The target was a bacterial damage-inducible protein.

Target sequence: MYIIQTTHQFEKDYKRIQKSGQKNMQKIKTIMQRLADAEALEAKHKDHKLISNYTGHRECHIEPDWLLIYKIDGRHIIFVRTGSHSELFC

Starting nanobody (VHH) binder, numbered sequentially along the chain: QLQLVESGGGLVQAGGSLRLSCTASGSDYYFGWFRQGPGKEREFVAVIIDRLGLNYYVDSVKGRFTISRDNAKNTLYLQMNSLKSEDTAVYYCAAYDKDLGRWAYWGKGTRVTVSS

In silico complex, binder last:
Amino acid sequence: MYIIQTTHQFEKDYKRIQKSGQKNMQKIKTIMQRLADAEALEAKHKDHKLISNYTGHRECHIEPDWLLIYKIDGRHIIFVRTGSHSELFC
Amino acid sequence: QLQLVESGGGLVQAGGSLRLSCTASGSDYYFGWFRQGPGKEREFVAVIIDRLGLNYYVDSVKGRFTISRDNAKNTLYLQMNSLKSEDTAVYYCAAYDKDLGRWAYWGKGTRVTVSS
Repeated sequence: MYIIQTTHQFEKDYKRIQKSGQKNMQKIKTIMQRLADAEALEAKHKDHKLISNYTGHRECHIEPDWLLIYKIDGRHIIFVRTGSHSELFC
Repeated sequence: QLQLVESGGGLVQAGGSLRLSCTASGSDYYFGWFRQGPGKEREFVAVIIDRLGLNYYVDSVKGRFTISRDNAKNTLYLQMNSLKSEDTAVYYCAAYDKDLGRWAYWGKGTRVTVSS
């Protein structure tokens, strides 16, 4: 079980998506809570390690093109970014 | 300067309820509750992240405790229901500073004693 933290950039990403009105924000909150509880995610969320510029981070899918980037740091889980593939990697 | 002042602690019978209060201000902080039982290390209880509408709790208090905040009054609350003897502790209000990356501000604590 981890204590939740967010970065400033995550909060900006979150607000942008929330203001779009196009996404159910309860979906990302549910996944964040499950990750903080150290629960295994279902296969559809495709949770996996990242490499290159995100070494030490993990990624999972809230939806097929709605990603959540996070890392575990001691007793903390840090939510780093959220958004589409193009928003996060382009 | 951020100042955190807790109140509302006291003696209560098992199964009873208490509500703790903490004066807490600032939009750049997460606010939370920690507790330290006799002979134990301080442990996380609950956090509220206002900007996300996210409340998160340690497993031992889920369904019994509710964290909330009244921004108009700059007050953080912990509603504690169905209290158990293992909830006996000094309860601390705390603020997480995202720029420092740690729980940087702490109140002096308020004592909760649950008698069986």

All structures were generated by modelling, and the effects on binding were predicted from them rather than measured.

The first variant combined Tyr29→Asn and Gly53→Asp in the binder. Tyr29 had no lasting contact with the target, and Gly53 only grazed target Lys29. The pair outperformed the starting design in silico and became the running best. Asp53 formed a salt bridge and a backbone hydrogen bond with target Lys29, while binder Asn29 stayed unengaged. Binder Tyr30 lost a hydrogen bond to target Thr6, and binder Leu54 lost contact with target Ile4. The new charge pair was a plausible source of the gain, although neither mutation was tested alone.

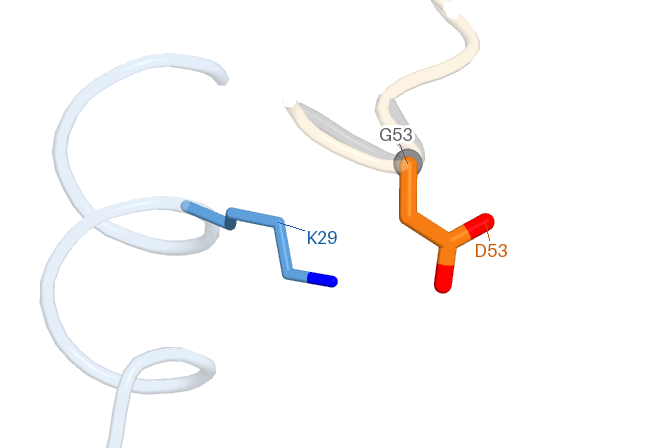
Gly53→Asp beside target Lys29, with the old residue in gray, the new side chain in orange and the target in blue. The close-ups each come from a single predicted structure, whose polar contacts are dashed; the discussion ignores those that don't recur across predictions.

Leu52→Trp replaced a binder leucine that lay against target Phe10, Glu11 and Tyr14 and made a backbone hydrogen bond to Tyr14. Computed binding fell sharply relative to the running best. The variant could not be placed reliably on the target, so its contacts were unknown. The indole may have been too bulky for this helix face.

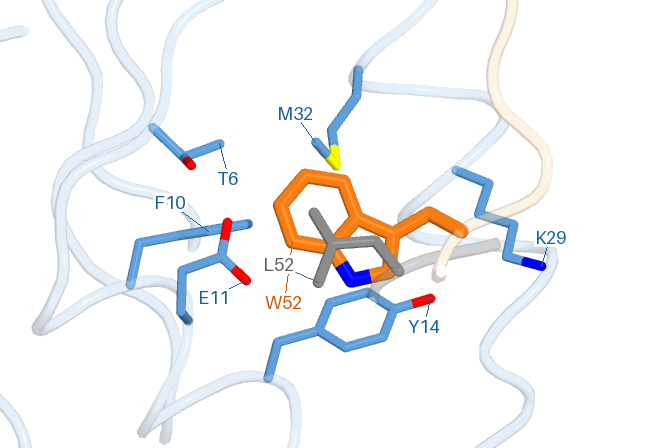
Leu52→Trp with target residues including Phe10, Glu11 and Tyr14.

Leu52→Arg put a long, charged side chain at the same site by target Phe10, Glu11 and Tyr14. It was predicted to destabilize the complex severely, and again no dependable binding mode emerged. Although target Glu11 offered an opposite charge, the two results suggested that this partly aromatic patch preferred a hydrophobic residue of moderate size.

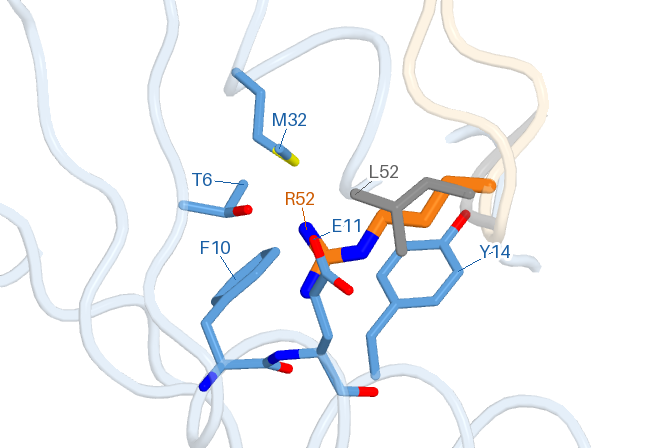
Leu52→Arg, superimposed on the earlier design's pose, near target Phe10, Glu11 and Tyr14.

Leu54→Phe enlarged a binder residue whose only packing partner was target Lys29. Computed binding went up, and the mutation was carried forward. Phe54 kept that contact and also reached target Ile4, Met32 and Gln33, while binder Tyr56 gained a hydrogen bond to the backbone of target Asp37. The ring probably filled the largely nonpolar space between the target's strand and helix more completely than leucine had.

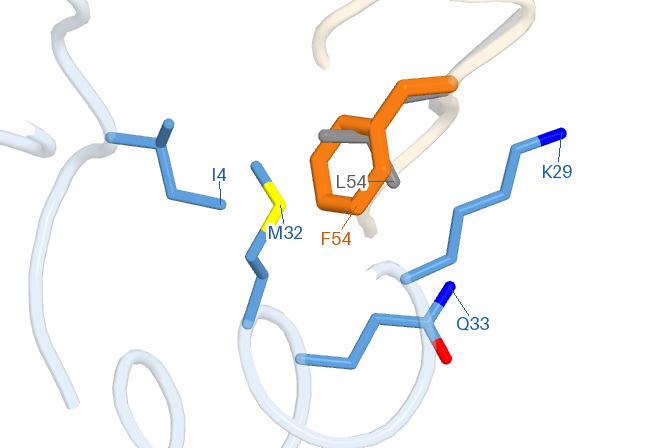
Leu54→Phe among target Ile4, Lys29, Met32 and Gln33.

Next came Tyr56→Leu. The binder tyrosine touched target Met1, Ile4, Gln33, Ala36 and Asp37, and hydrogen-bonded to the Asp37 side chain and the backbones of Ala36 and Asp37. The variant underperformed the running best in silico. Leu56 retained only the packing against target Ile4 and Gln33. Binder Phe54 and Asn55 both lost contact with Gln33, though binder Gly101 gained a backbone hydrogen bond to target Gln5. Leucine's lack of a polar group for Asp37 was a likely cause.

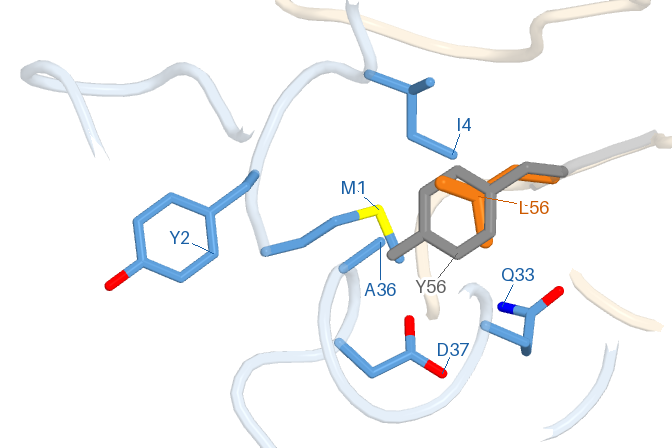
Tyr56→Leu with target Met1, Ile4, Gln33, Ala36 and Asp37.

Asp53→Leu exchanged the binder's salt-bridge partner for target Lys29 with a nonpolar residue of similar size. Computed binding went down. The backbone hydrogen bond to Lys29 survived, but the salt bridge disappeared, as did the bond from binder Tyr56 to the backbone of target Asp37. This supported a role for the negative charge itself at binder position 53.

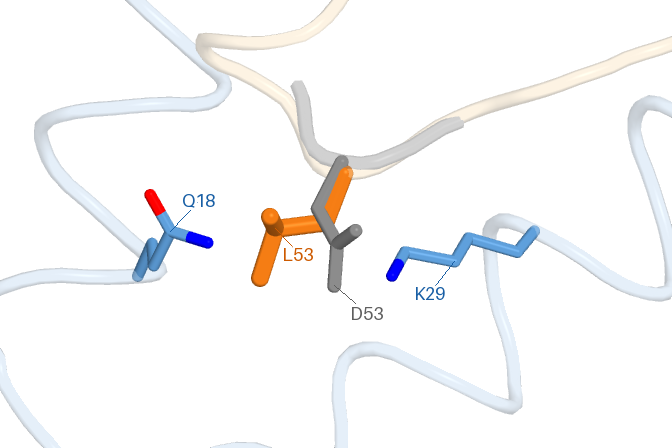
Asp53→Leu near target Gln18 and Lys29.

Gly101→Leu added a side chain where the binder had only brushed target Gln5. The mutation was predicted to stabilize the complex and joined the running best. Leu101 rested against target Thr7 and made a backbone hydrogen bond to Gln5. Elsewhere, binder Tyr96 gained a hydrogen bond to the backbone of target Thr6, and binder Glu41 formed a salt bridge with target Arg75. The benefit may have come from better seating along the target strand as much as from the leucine's own packing.

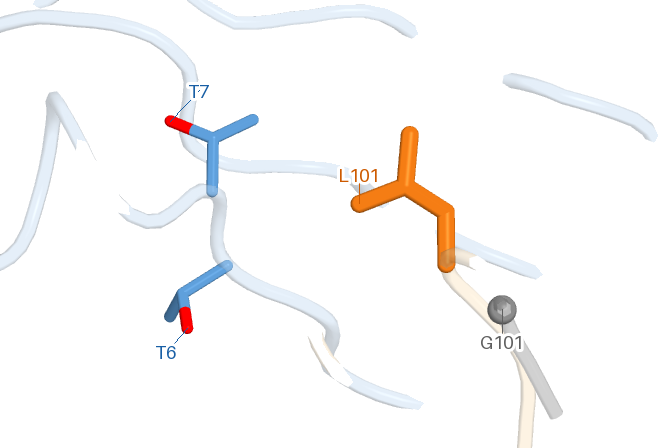
Gly101→Leu alongside target Thr6 and Thr7.

Tyr30→Phe and Tyr96→Val were made together. Both binder tyrosines hydrogen-bonded to the backbone of target Thr6, and Tyr96 also leaned on target Gln5. In silico, the pair underperformed the running best. Phe30 packed against Gln5, which Val96 scarcely reached. Binder Lys98 picked up hydrogen bonds to Thr6 but stopped packing against target Glu11, and the links from binder Glu41 and Asp99 to target Arg75 and His8, respectively, were lost. Removing both hydroxyls and a ring probably loosened the hold on the strand, but the two effects could not be separated.

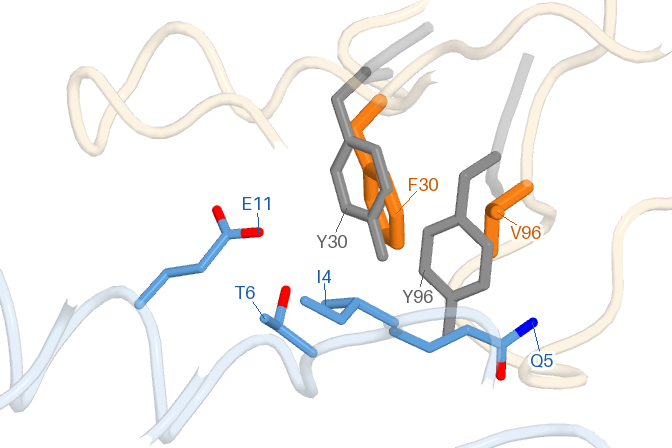
Tyr30→Phe and Tyr96→Val with target Ile4, Gln5, Thr6 and Glu11.

Arg51→Asn shortened a binder residue that formed a salt bridge with target Glu11 and a backbone hydrogen bond with target Lys15. The result was a drop in computed binding. Asn51 kept the backbone bond and hydrogen-bonded to Glu11, and binder Tyr30 gained a bond to target Thr6. These neutral interactions apparently did not make up for the charge pair.

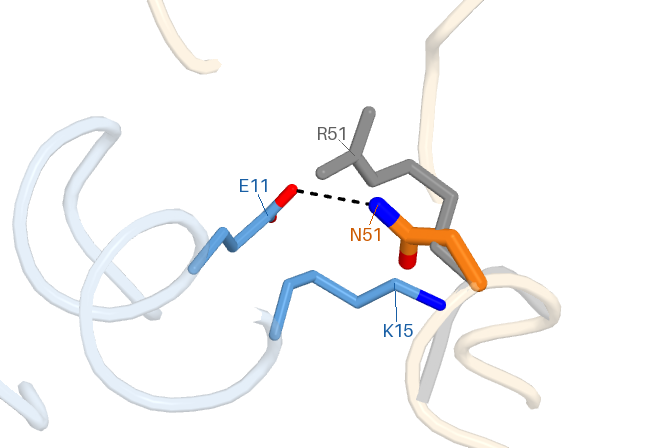
Arg51→Asn beside target Glu11 and Lys15.

Another variant combined Tyr30→Arg, Lys98→Pro and Trp103→Tyr. In the binder, Tyr30 bonded to the backbone of target Thr6, Lys98 touched target His8 and formed a salt bridge with target Glu11, and Trp103 lay on target Ile3. The combination was predicted to destabilize the complex strongly. Arg30 hydrogen-bonded to Thr6 and paired with Glu11, and Pro98 still touched His8. However, Tyr103 hardly reached Ile3, and binder Phe34 and Phe44 also came away from it. The loss of this hydrophobic cluster may have outweighed the new salt bridge.

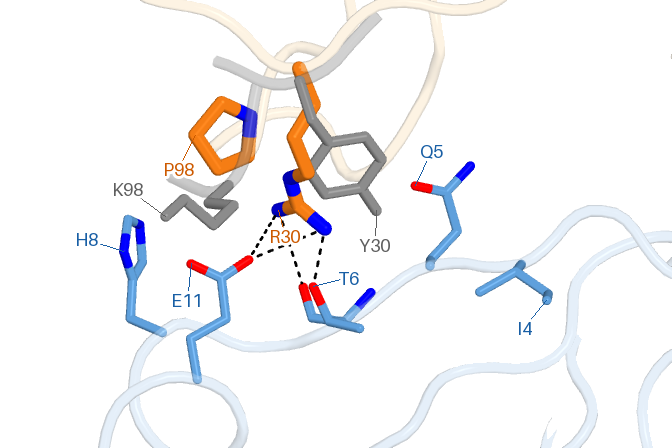
Tyr30→Arg and Lys98→Pro near target Thr6, His8 and Glu11.

Tyr30→Trp, Phe54→Tyr and Leu101→Tyr enlarged three binder residues at once. Tyr30 bonded to the backbone of target Thr6, Phe54 sat among target Ile4, Lys29, Met32 and Gln33, and Leu101 contacted target Gln5 and Thr7. Computed binding went down steeply, and modelling gave no trustworthy arrangement of the complex. Crowding or burial of a new hydroxyl was possible, but no single mutation could be blamed.

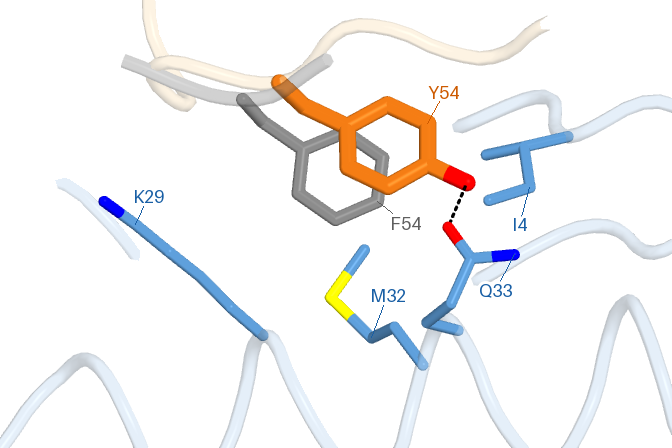
Phe54→Tyr with target Ile4, Lys29, Met32 and Gln33.

Tyr30→Lys and Lys98→Asn altered the binder tyrosine at the backbone of target Thr6 and the lysine at target His8 and Glu11. This variant underperformed in silico by a wide margin. Lys30 hydrogen-bonded to Thr6 and Asn98 touched His8, but neither paired with Glu11. Binder Tyr96 traded its bond to the Thr6 backbone for one to target Gln5, binder Phe34 left target Ile3, and binder Glu41 lost target Arg75. The cost thus seemed to be spread across the interface.

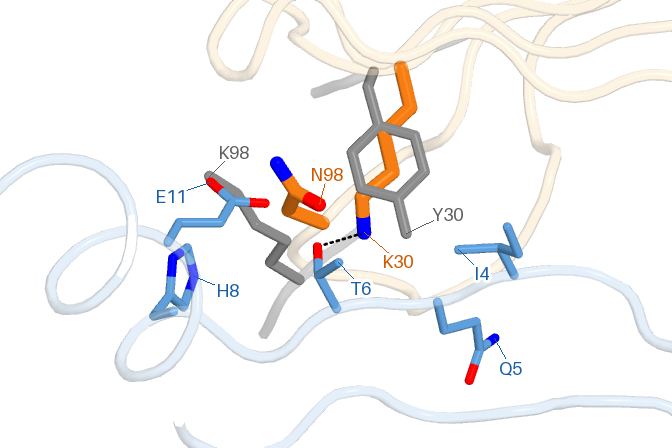
Tyr30→Lys and Lys98→Asn with target Gln5, Thr6, His8 and Glu11.

Tyr96→Pro replaced the binder ring that lay against target Gln5 and bonded to the backbone of target Thr6. A large destabilization of the complex was predicted. Pro96 made only glancing contact with Gln5, and binder Tyr30 moved its hydrogen bond from the backbone of Thr6 to that of target Ile4. Binder Glu41 and Phe44 lost target Arg75 and Ile3, respectively. Proline lacked tyrosine's reach and hydroxyl, and it may also have distorted the binder backbone.

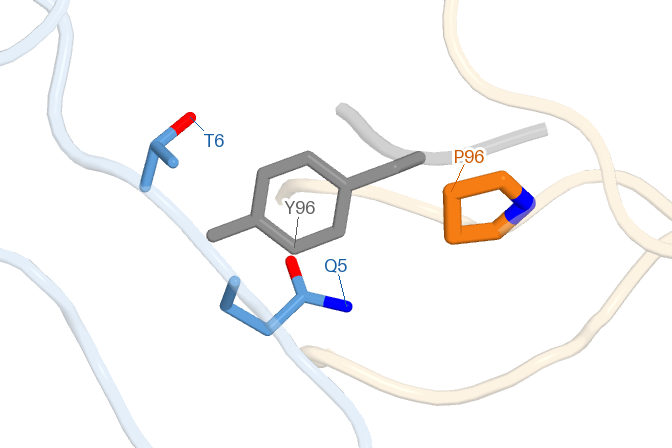
Tyr96→Pro next to target Gln5 and Thr6.

Trp103→Phe placed a smaller aromatic ring where the binder packed against target Ile3. Computed binding declined. Phe103 still touched Ile3, but binder Phe34 no longer did, and binder Leu101 parted from target Thr7. The larger indole appeared to help hold neighboring binder residues against the target.

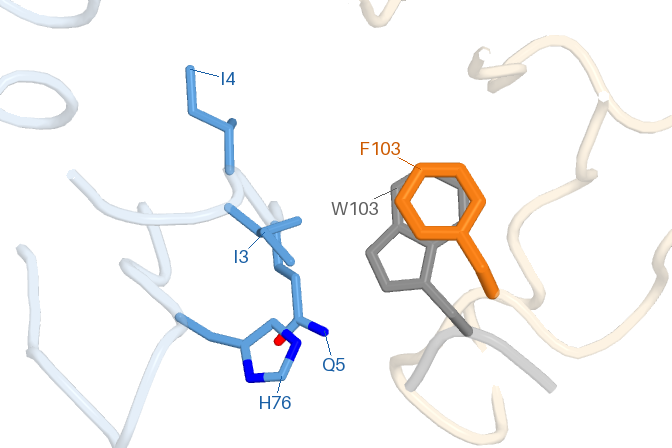
Trp103→Phe with target Ile3, Ile4, Gln5 and His76.

Asp53→Trp was paired with Leu101→His. Binder Asp53 held target Lys29 through a salt bridge and a backbone hydrogen bond, while binder Leu101 contacted target Gln5 and Thr7. The variant greatly underperformed the running best in silico and had no reliable pose from which to read contacts. Removing the acidic group was a plausible contributor, given the Asp53→Leu result, but the histidine's share was unknown.

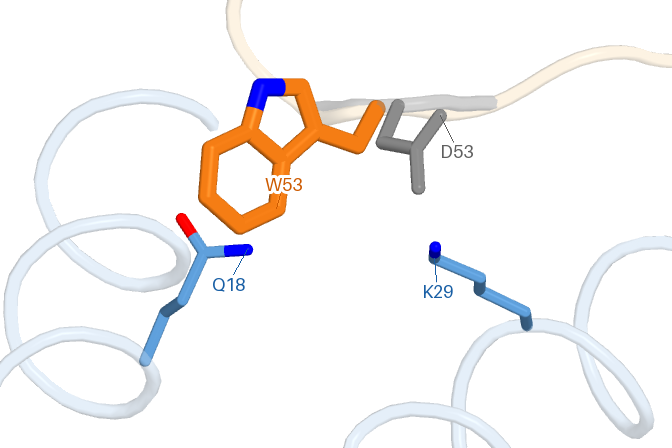
Asp53→Trp near target Gln18 and Lys29.

Trp103→Met substituted a flexible side chain for the binder indole on target Ile3. It was predicted to destabilize the complex markedly. Met103 found no persistent partner, and binder Phe34 and Leu101 lost target Ile3 and Thr7, respectively. Binder Tyr30 shifted its bond from the backbone of target Thr6 to that of Ile4. Since phenylalanine had cost less, a broad aromatic surface seemed to matter here.

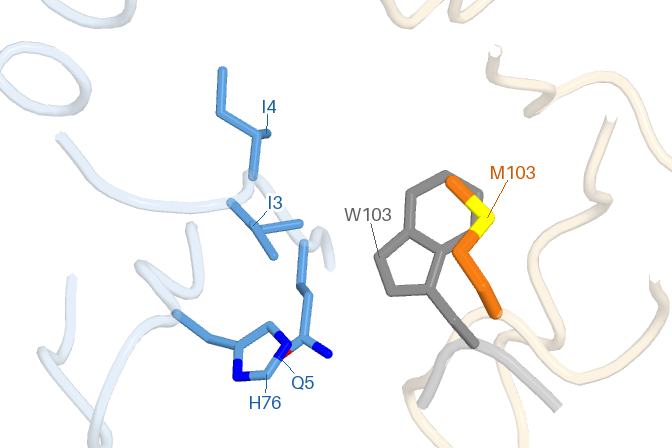
Trp103→Met with target Ile3, Ile4, Gln5 and His76.

Tyr30→Val, Tyr56→His and Lys98→Pro were introduced together. Binder Tyr30 bonded to the backbone of target Thr6, binder Tyr56 spanned target Met1, Ile4, Gln33, Ala36 and Asp37, and binder Lys98 engaged target His8 and Glu11. Computed binding rose, and this variant became the running best. Val30 only skimmed Thr6 and Glu11, and Pro98 touched His8 alone. His56 packed against Ile4 and Gln33 and, unlike leucine, preserved a hydrogen bond to Asp37. Binder Trp103 gained a hydrogen bond to the backbone of target Ile4, while binder Leu101 left target Thr7. The contacts, mostly reduced, did not readily explain the gain, and no one mutation could be credited. Pro98 had also appeared in a much poorer variant, so the accompanying mutations evidently mattered.

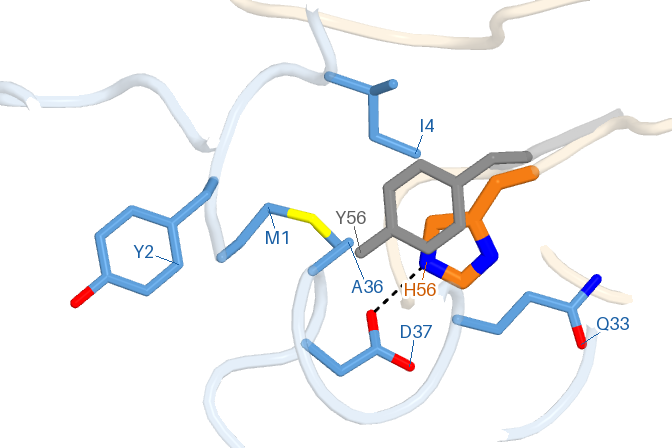
Tyr56→His with target Met1, Ile4, Gln33, Ala36 and Asp37.

Leu101→Asn changed a binder leucine that by then made only light contact with target Gln5 and Thr6. The variant underperformed heavily in silico. Asn101 just grazed target Asp73. Binder Glu41 lost its salt bridge to target Arg75, binder Tyr96 lost its bond to the Thr6 backbone, and binder Leu52 shifted from target Lys15 to Glu11. New contacts from binder His56 to target Ala36 and from binder Trp103 to target His76 did not compensate. The leucine may have acted indirectly, by shaping its loop.

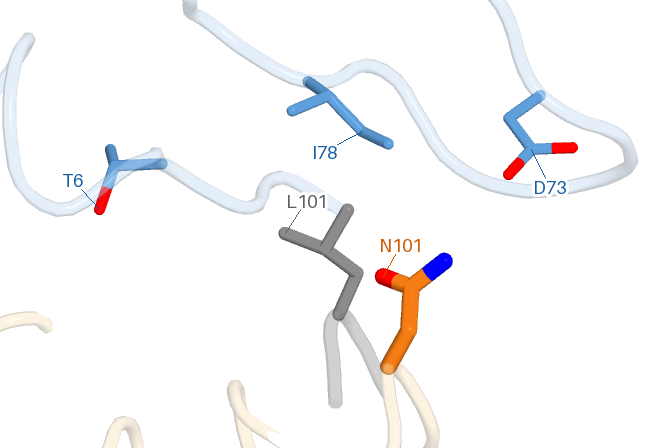
Leu101→Asn near target Thr6, Asp73 and Ile78.

The best design overall carried Tyr29→Asn, Tyr30→Val, Gly53→Asp, Leu54→Phe, Tyr56→His, Lys98→Pro and Gly101→Leu. It far outperformed the starting nanobody in silico, and its interface was predicted with confidence.

Final sequence: QLQLVESGGGLVQAGGSLRLSCTASGSDNVFGWFRQGPGKEREFVAVIIDRLDFNHYVDSVKGRFTISRDNAKNTLYLQMNSLKSEDTAVYYCAAYDPDLLRWAYWGKGTRVTVSS

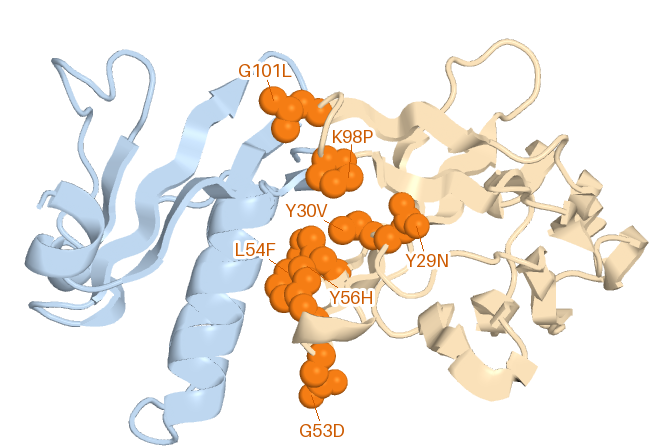
The final complex, with the target in pale blue, the binder in pale orange and the side chains that differ from the start as orange spheres.

Overall, the predictions favored a binder that covered the target's first strand and neighboring helices with hydrophobic side chains, flanked by complementary charges. Binder Phe34, Phe44 and Trp103 gathered on target Ile3, binder Phe54 bridged target Ile4 and Met32, and binder Tyr96 held target Gln5 and Thr6. Leucine was preferred at binder position 52, against target Tyr14, and at 101, despite little direct contact in the end. The predictions also favored a positive residue at binder position 51 for target Glu11, a negative one at 53 for target Lys29, and a ring at 56 able to hydrogen-bond to target Asp37. Valine at binder position 30 and proline at 98 were supported only in combination with His56. The changes to avoid in the binder, by these predictions, were bulk or positive charge at 52, loss of charge at 51 or 53, leucine at 56, proline at 96, asparagine at 101 and a smaller side chain at 103.